User: Which surface of the DUF1858 domain-containing protein from Bryobacterales does this antibody Fv cover?

Target: MFRFDHLIRRDMIIREVKQRYPDTVPVFEALHFRTPCDDCDIETVARKNGLNTLDVVTALNEAAFGTKTESEENANNQ

Starting design: VH: QVQLQQSGAELVRPGTSVKVSCKASGYNLTVYTAEWIKQRPGQGLEWIGVIFLAVGYINYNEKFRVKATLTADKSSSTAYMQLSSLTSDDSAVYFCARYPFDYWGQGTLVTVSA VL: DIVMTQAAPSVPVTPGESVSISCRSSKSLTEGDGTTLLFWFLQRPGQSPQVLIYRASTRASGVPDRFSGSGSGTAFTLRISRVEAEDVGVYYCMQNFEPPHTFGSGTRLEIK

Reply: It covers a mostly helical patch, running from Pro26 through Glu29 and Leu31 to the loop residue His32, and across to the helix carrying Val56 and Glu62. All structures and outcomes here are computed, not measured. Binder residues carry HC or LC for heavy or light chain, and unprefixed residues are the target's. Numbering is sequential along each chain.

User: What happens with HC V55M, LC N96S and LC P99I?

Reply: Predicted binding is weaker than for the starting design. HC Val55 originally rests on Leu31 and Val56, LC Asn96 hydrogen-bonds to His32, and LC Pro99 grazes it. The variant has no reliable pose, so the cause is unclear.

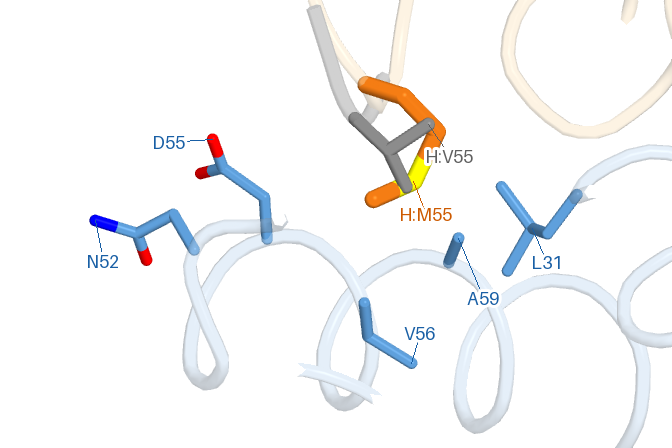
HC V55M near Leu31 and Val56, with the old side chain gray, the new one orange and target residues blue. In every panel, a dashed line is a polar contact in that particular model; the text follows the consensus of the predictions, so the two can differ.

User: And HC Y57H with LC D33N and LC L37N?

Reply: Computed binding goes down. Beforehand, HC Tyr57 brushes Ala30 and Leu31, LC Leu37 leans on Glu29, and LC Asp33 forms a salt bridge with Lys18 while sitting near Asp38. Lost charge pairing or packing could matter, but the new contacts are uncertain.

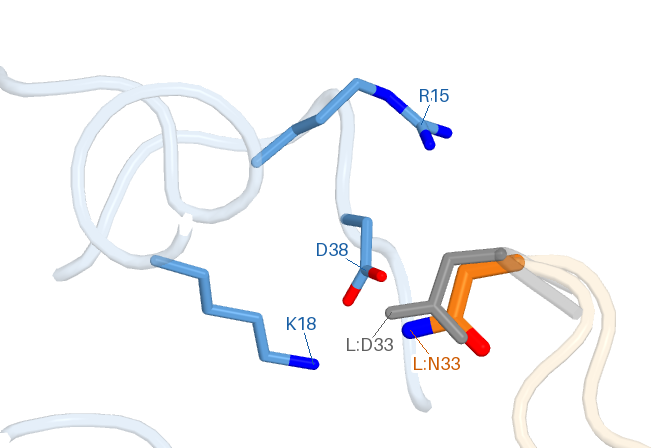
LC D33N, overlaid on the earlier pose, near Lys18 and Asp38.

User: What about HC N28Y and HC Y99I?

Reply: This variant is less likely to bind, by the model, and cannot be placed confidently. HC Asn28 only skims Glu62, whereas HC Tyr99 covers Pro26, Glu29 and Ala30 and hydrogen-bonds to Glu29. Isoleucine lacks both ring and hydroxyl, making it the likelier cause.

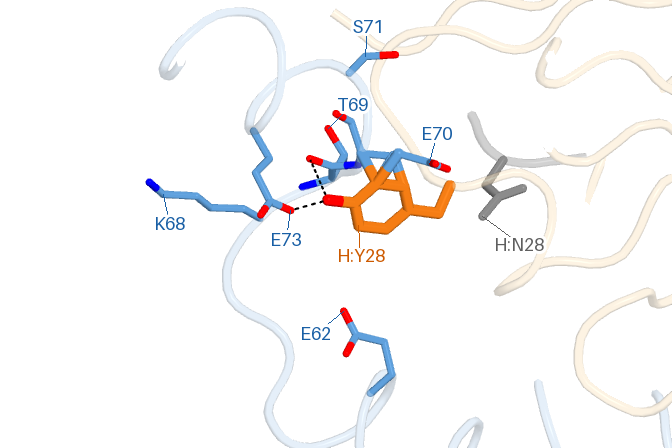
HC N28Y near Glu62 and Lys68.

User: How do HC A54L and LC H101Y fare?

Reply: Predicted binding is reduced, with no dependable pose. HC Ala54 sits at the edge of Asp55 and Ala59, and LC His101 lies against His32. Both changes add bulk, and their effects cannot be separated here.

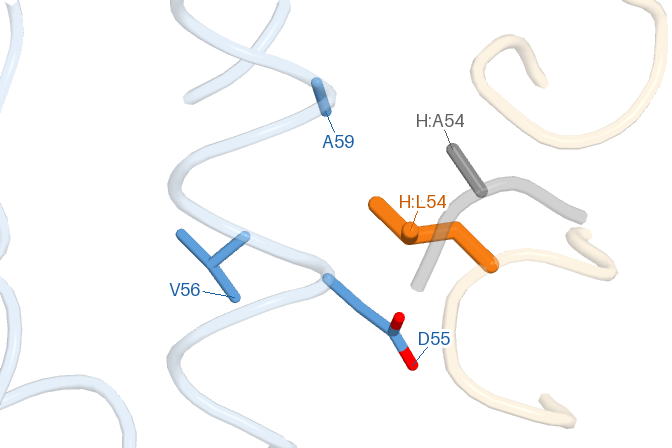
HC A54L near Asp55 and Ala59.

User: What of HC V31A with LC N96S?

Reply: Predicted binding is improved, making this the running best. HC Ala31 still meets Glu62, while LC Ser96 keeps only the backbone hydrogen bond to His32. Elsewhere, HC Val55 reaches Asp55 and HC Tyr57 reaches Leu31, though HC Phe52 leaves Ala30. Smaller side chains may let the loops settle differently.

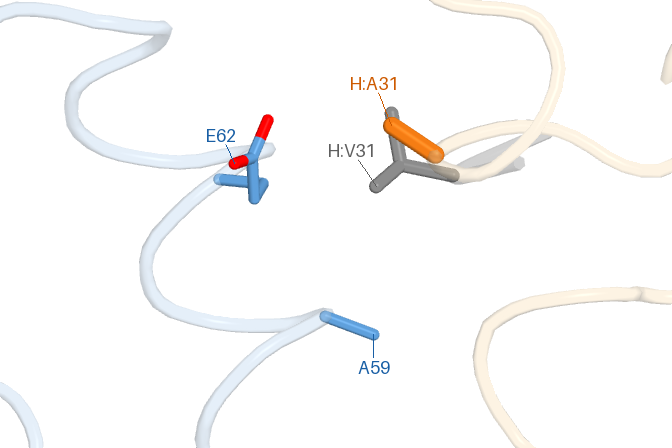
HC V31A beside Ala59 and Glu62.

User: From there, HC N28T and LC R55Q?

Reply: Computed binding goes down sharply, leaving no trustworthy pose. In the running best, HC Asn28 hydrogen-bonds to Glu62 and LC Arg55 forms a salt bridge with Glu29. Neutral glutamine cannot replace that charge pair, which plausibly contributes.

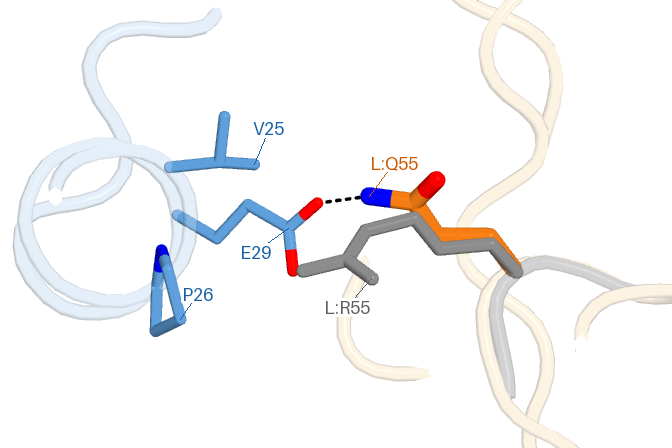
LC R55Q near Pro26 and Glu29.

User: What do LC D33N, LC L37R and LC P99L do?

Reply: The design is predicted to bind more tightly, and all three carry forward. LC Asn33 replaces a like-charge encounter with Asp38 by a hydrogen bond. LC Arg37 keeps the packing on Glu29 and bonds to its backbone, while LC Leu99 rests on His32 as proline did. HC Val55 gains contact with Leu31 as HC Tyr57 loses it, and LC Ser96 loses its bond. Relieved repulsion may help, but LC D33N also appears in an earlier losing step, so context seems important.

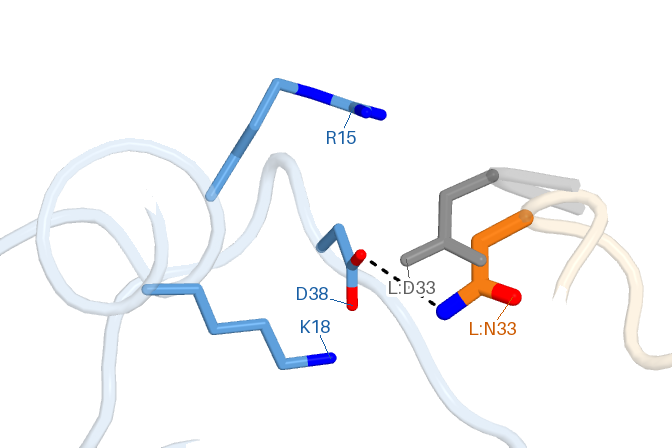
LC D33N near Arg15, Lys18 and Asp38.

User: And HC F52L with HC Y57P?

Reply: Predicted binding is much weaker, and the pose is unresolved. HC Phe52 had spanned Val27, Leu31 and Ala59, with HC Tyr57 only lightly engaged nearby. Leucine may underfill that hydrophobic patch, and proline may distort the loop.

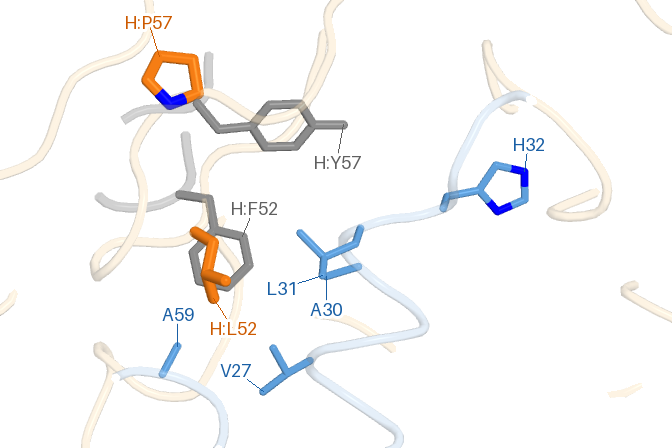
HC F52L and HC Y57P near Val27, Leu31 and Ala59.

User: How about LC S96N and LC F97L?

Reply: Computed binding goes down. Both positions only graze His32, before and after, but LC His101 loses a hydrogen bond to it, suggesting an indirect effect within the loop.

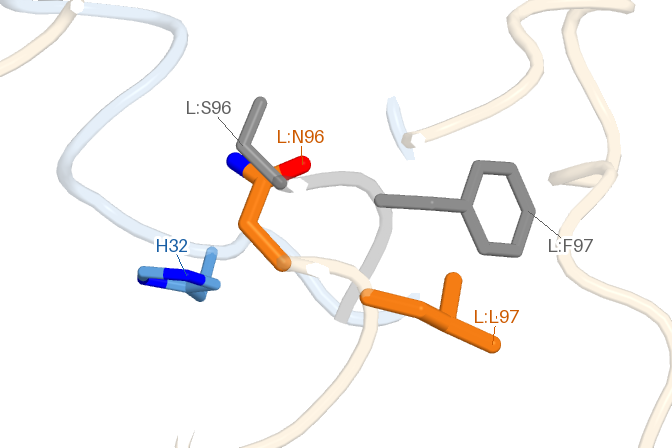
LC S96N and LC F97L beside His32.

User: What follows from HC A54L with LC G32L?

Reply: Predicted binding is stronger, giving a new running best. HC Leu54 settles against Thr58 and Ala59, where alanine hardly reached the helix. HC Val55 adds Leu51, and HC Tyr57 meets Leu31 and hydrogen-bonds to its backbone. LC position 32 makes no lasting contact either way, so better hydrophobic filling by HC Leu54 is plausible, though not isolated.

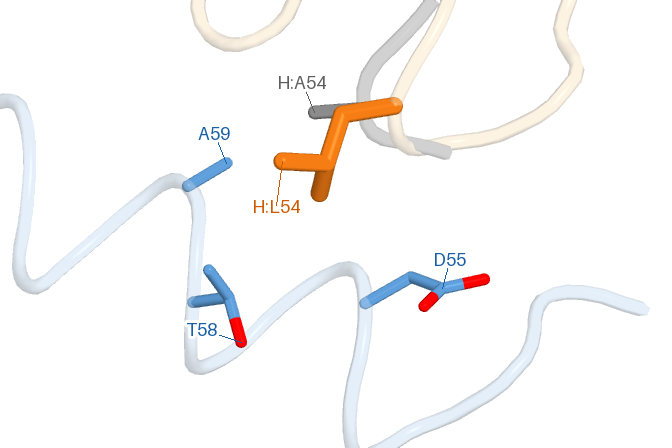
HC A54L beside Asp55, Thr58 and Ala59.

User: And HC Y99M with LC L99E?

Reply: The variant is far less likely to bind, by the model, and has no reliable placement. Methionine cannot reproduce HC Tyr99's ring packing or its bond to Glu29, and glutamate puts a charge where LC Leu99 met His32. Either could contribute.

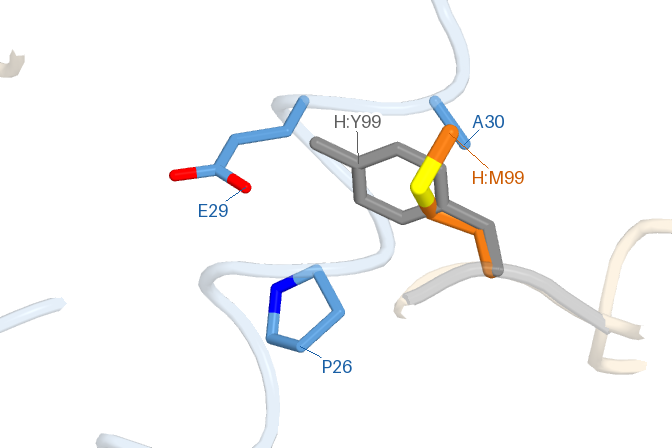
HC Y99M, overlaid on the earlier pose, near Pro26, Glu29 and Ala30.

User: What if LC L99E comes with HC L54A instead?

Reply: Predicted binding is reduced. LC Glu99 still lies against His32, but HC Ala54 gives up the packing on Thr58 and Ala59. HC Phe52 shifts from Val27 and Ala59 to Ala30, and HC Tyr57 loses its backbone bond. This fits a role for HC Leu54 in seating the loop.

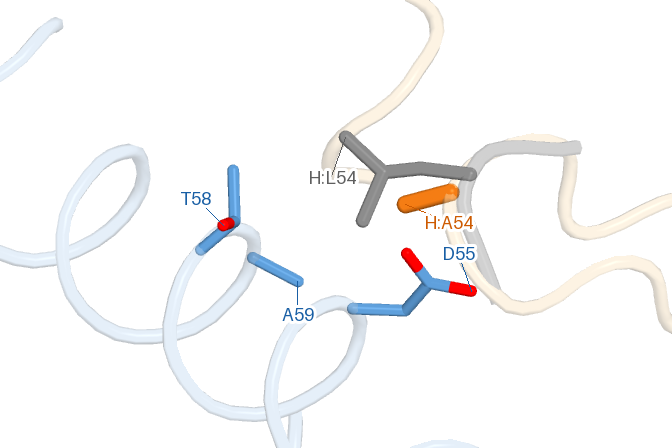
HC L54A beside Thr58 and Ala59.

User: How do HC Y99H, LC T35I and LC R37P fare?

Reply: Computed binding goes down steeply, without a credible pose. All three original residues face Glu29, LC Thr35 only marginally. Histidine is shorter than tyrosine and proline cannot donate arginine's hydrogen bond, so the hold on Glu29 probably suffers.

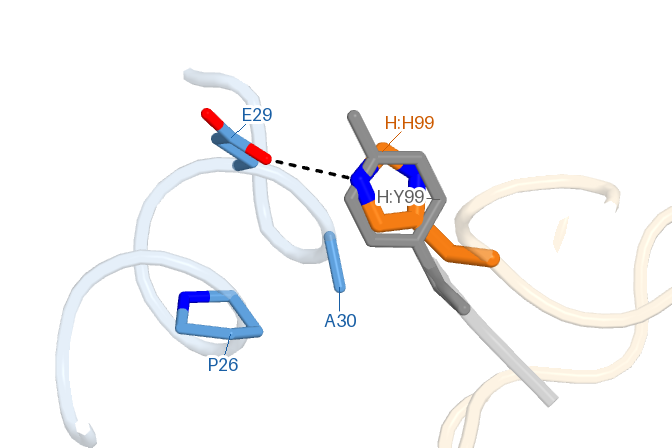
HC Y99H near Pro26, Glu29 and Ala30.

User: What about HC F52V, HC Y57F and LC R55Y?

Reply: This design is predicted to bind far more weakly. Its contacts are uncertain, but it removes the ring over Val27, Leu31 and Ala59, the hydroxyl that probably bonds to Leu31's backbone, and the charge paired with Glu29. Any of these could matter.

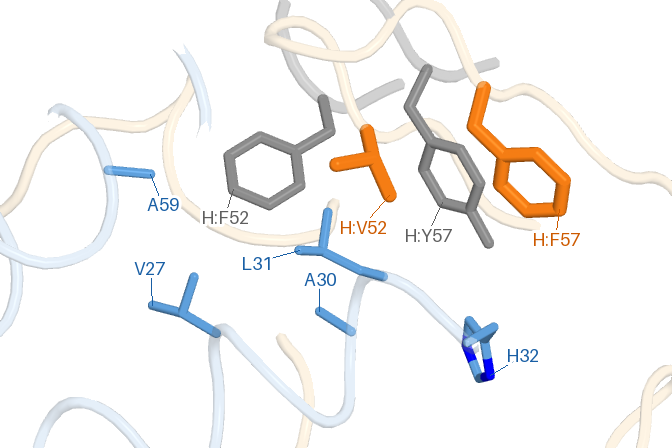
HC Y57F and HC F52V near Val27, Leu31 and Ala59.

User: And HC Y32H, LC F97Y and LC H101Q?

Reply: Computed binding goes up, and the changes are kept. LC Gln101 packs against His32 where histidine hydrogen-bonded, and LC Ser96 now hydrogen-bonds there instead. LC Tyr97 stays peripheral, HC His32 loses a faint touch on Glu62 and Ala63, and HC Pro100 leaves Pro26. The rearrangement around His32 may explain the gain.

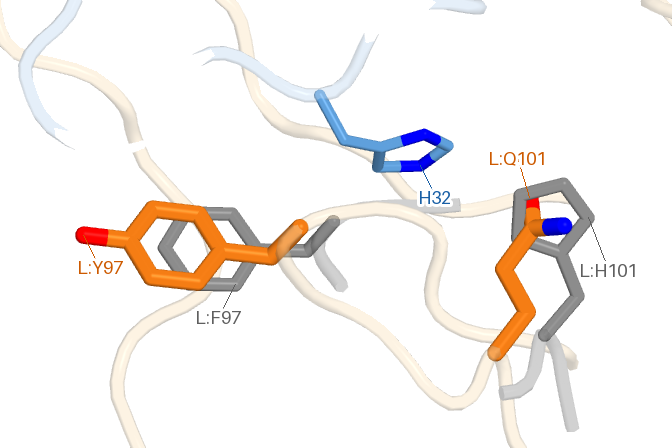
LC H101Q and LC F97Y beside His32.

User: What do HC N28S and HC F52L do?

Reply: Predicted binding is greatly reduced. HC Ser28 gains a hydrogen bond to Glu62, but HC Leu52 holds only Leu31, dropping Val27 and Ala59, and HC Val55 loses Leu31. The lost hydrophobic packing seems to outweigh the new bond.

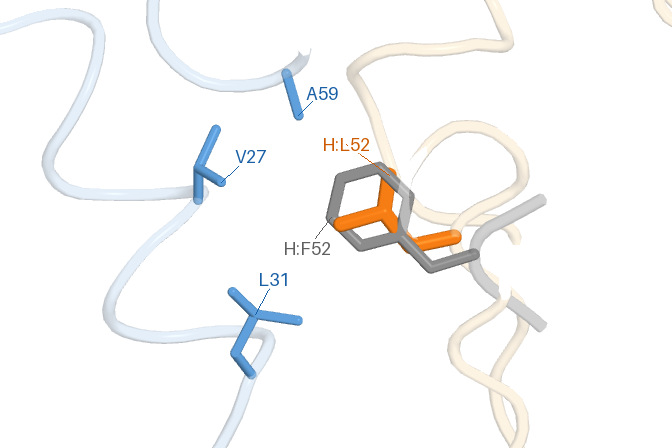
HC F52L near Val27, Leu31 and Ala59.

User: And HC N28S and HC F52L together with LC E31D?

Reply: Predicted binding is again much weaker than for the running best. LC position 31 has no stable contact with either side chain. The same packing disappears, and hydrogen bonds from HC Ser28 and HC Thr30 to Glu62 apparently cannot compensate.

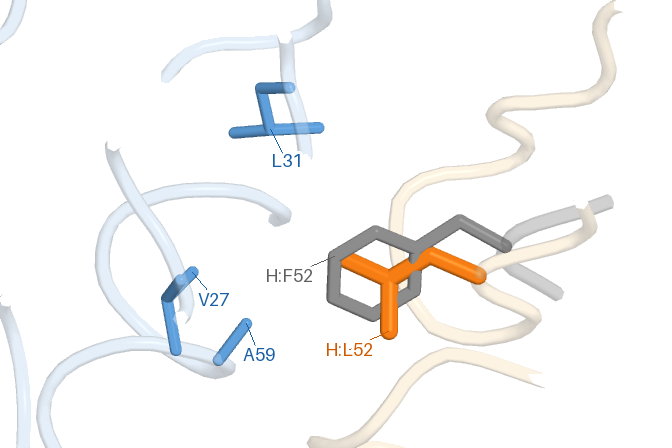
HC F52L in this variant, with Val27, Leu31 and Ala59.

User: Which design comes out best overall?

Reply: It carries HC V31A, Y32H and A54L, with LC G32L, D33N, L37R, N96S, F97Y, P99L and H101Q. Its predicted binding is far stronger than the start's, with a confidently modelled interface.

Final design: VH: QVQLQQSGAELVRPGTSVKVSCKASGYNLTAHTAEWIKQRPGQGLEWIGVIFLLVGYINYNEKFRVKATLTADKSSSTAYMQLSSLTSDDSAVYFCARYPFDYWGQGTLVTVSA VL: DIVMTQAAPSVPVTPGESVSISCRSSKSLTELNGTTRLFWFLQRPGQSPQVLIYRASTRASGVPDRFSGSGSGTAFTLRISRVEAEDVGVYYCMQSYELPQTFGSGTRLEIK

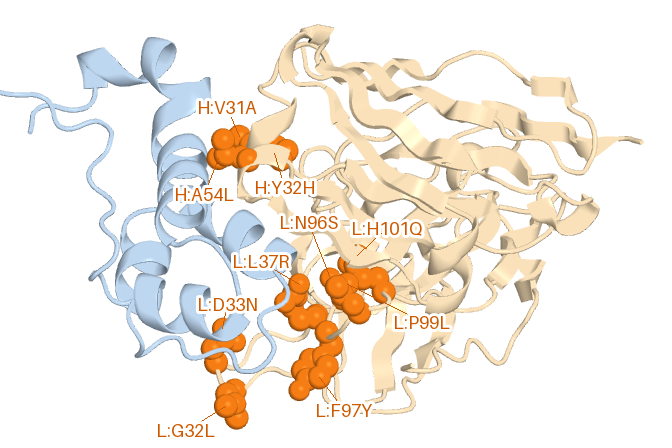
The final complex, with the target pale blue, the binder pale orange and changed side chains as orange spheres.

User: What does this target want from a binder?

Reply: The predictions favor hydrophobic cover over Val27, Leu31 and Ala59, from aromatic HC Phe52 and aliphatic HC Leu54 and HC Val55, with HC Tyr57 bonding to the target's backbone. At Glu29, they favor the ring and hydroxyl of HC Tyr99, alongside positive LC Arg37 and LC Arg55. His32 suits polar LC Ser96 and LC Gln101 beside nonpolar LC Leu99, and Asp38 suits neutral LC Asn33.

They disfavor shrinking HC Phe52, replacing HC Tyr99, neutralizing LC Arg55, an acid at LC position 99, and proline at HC position 57 or LC position 37. Every step combines changes, so each single-position preference remains an inference.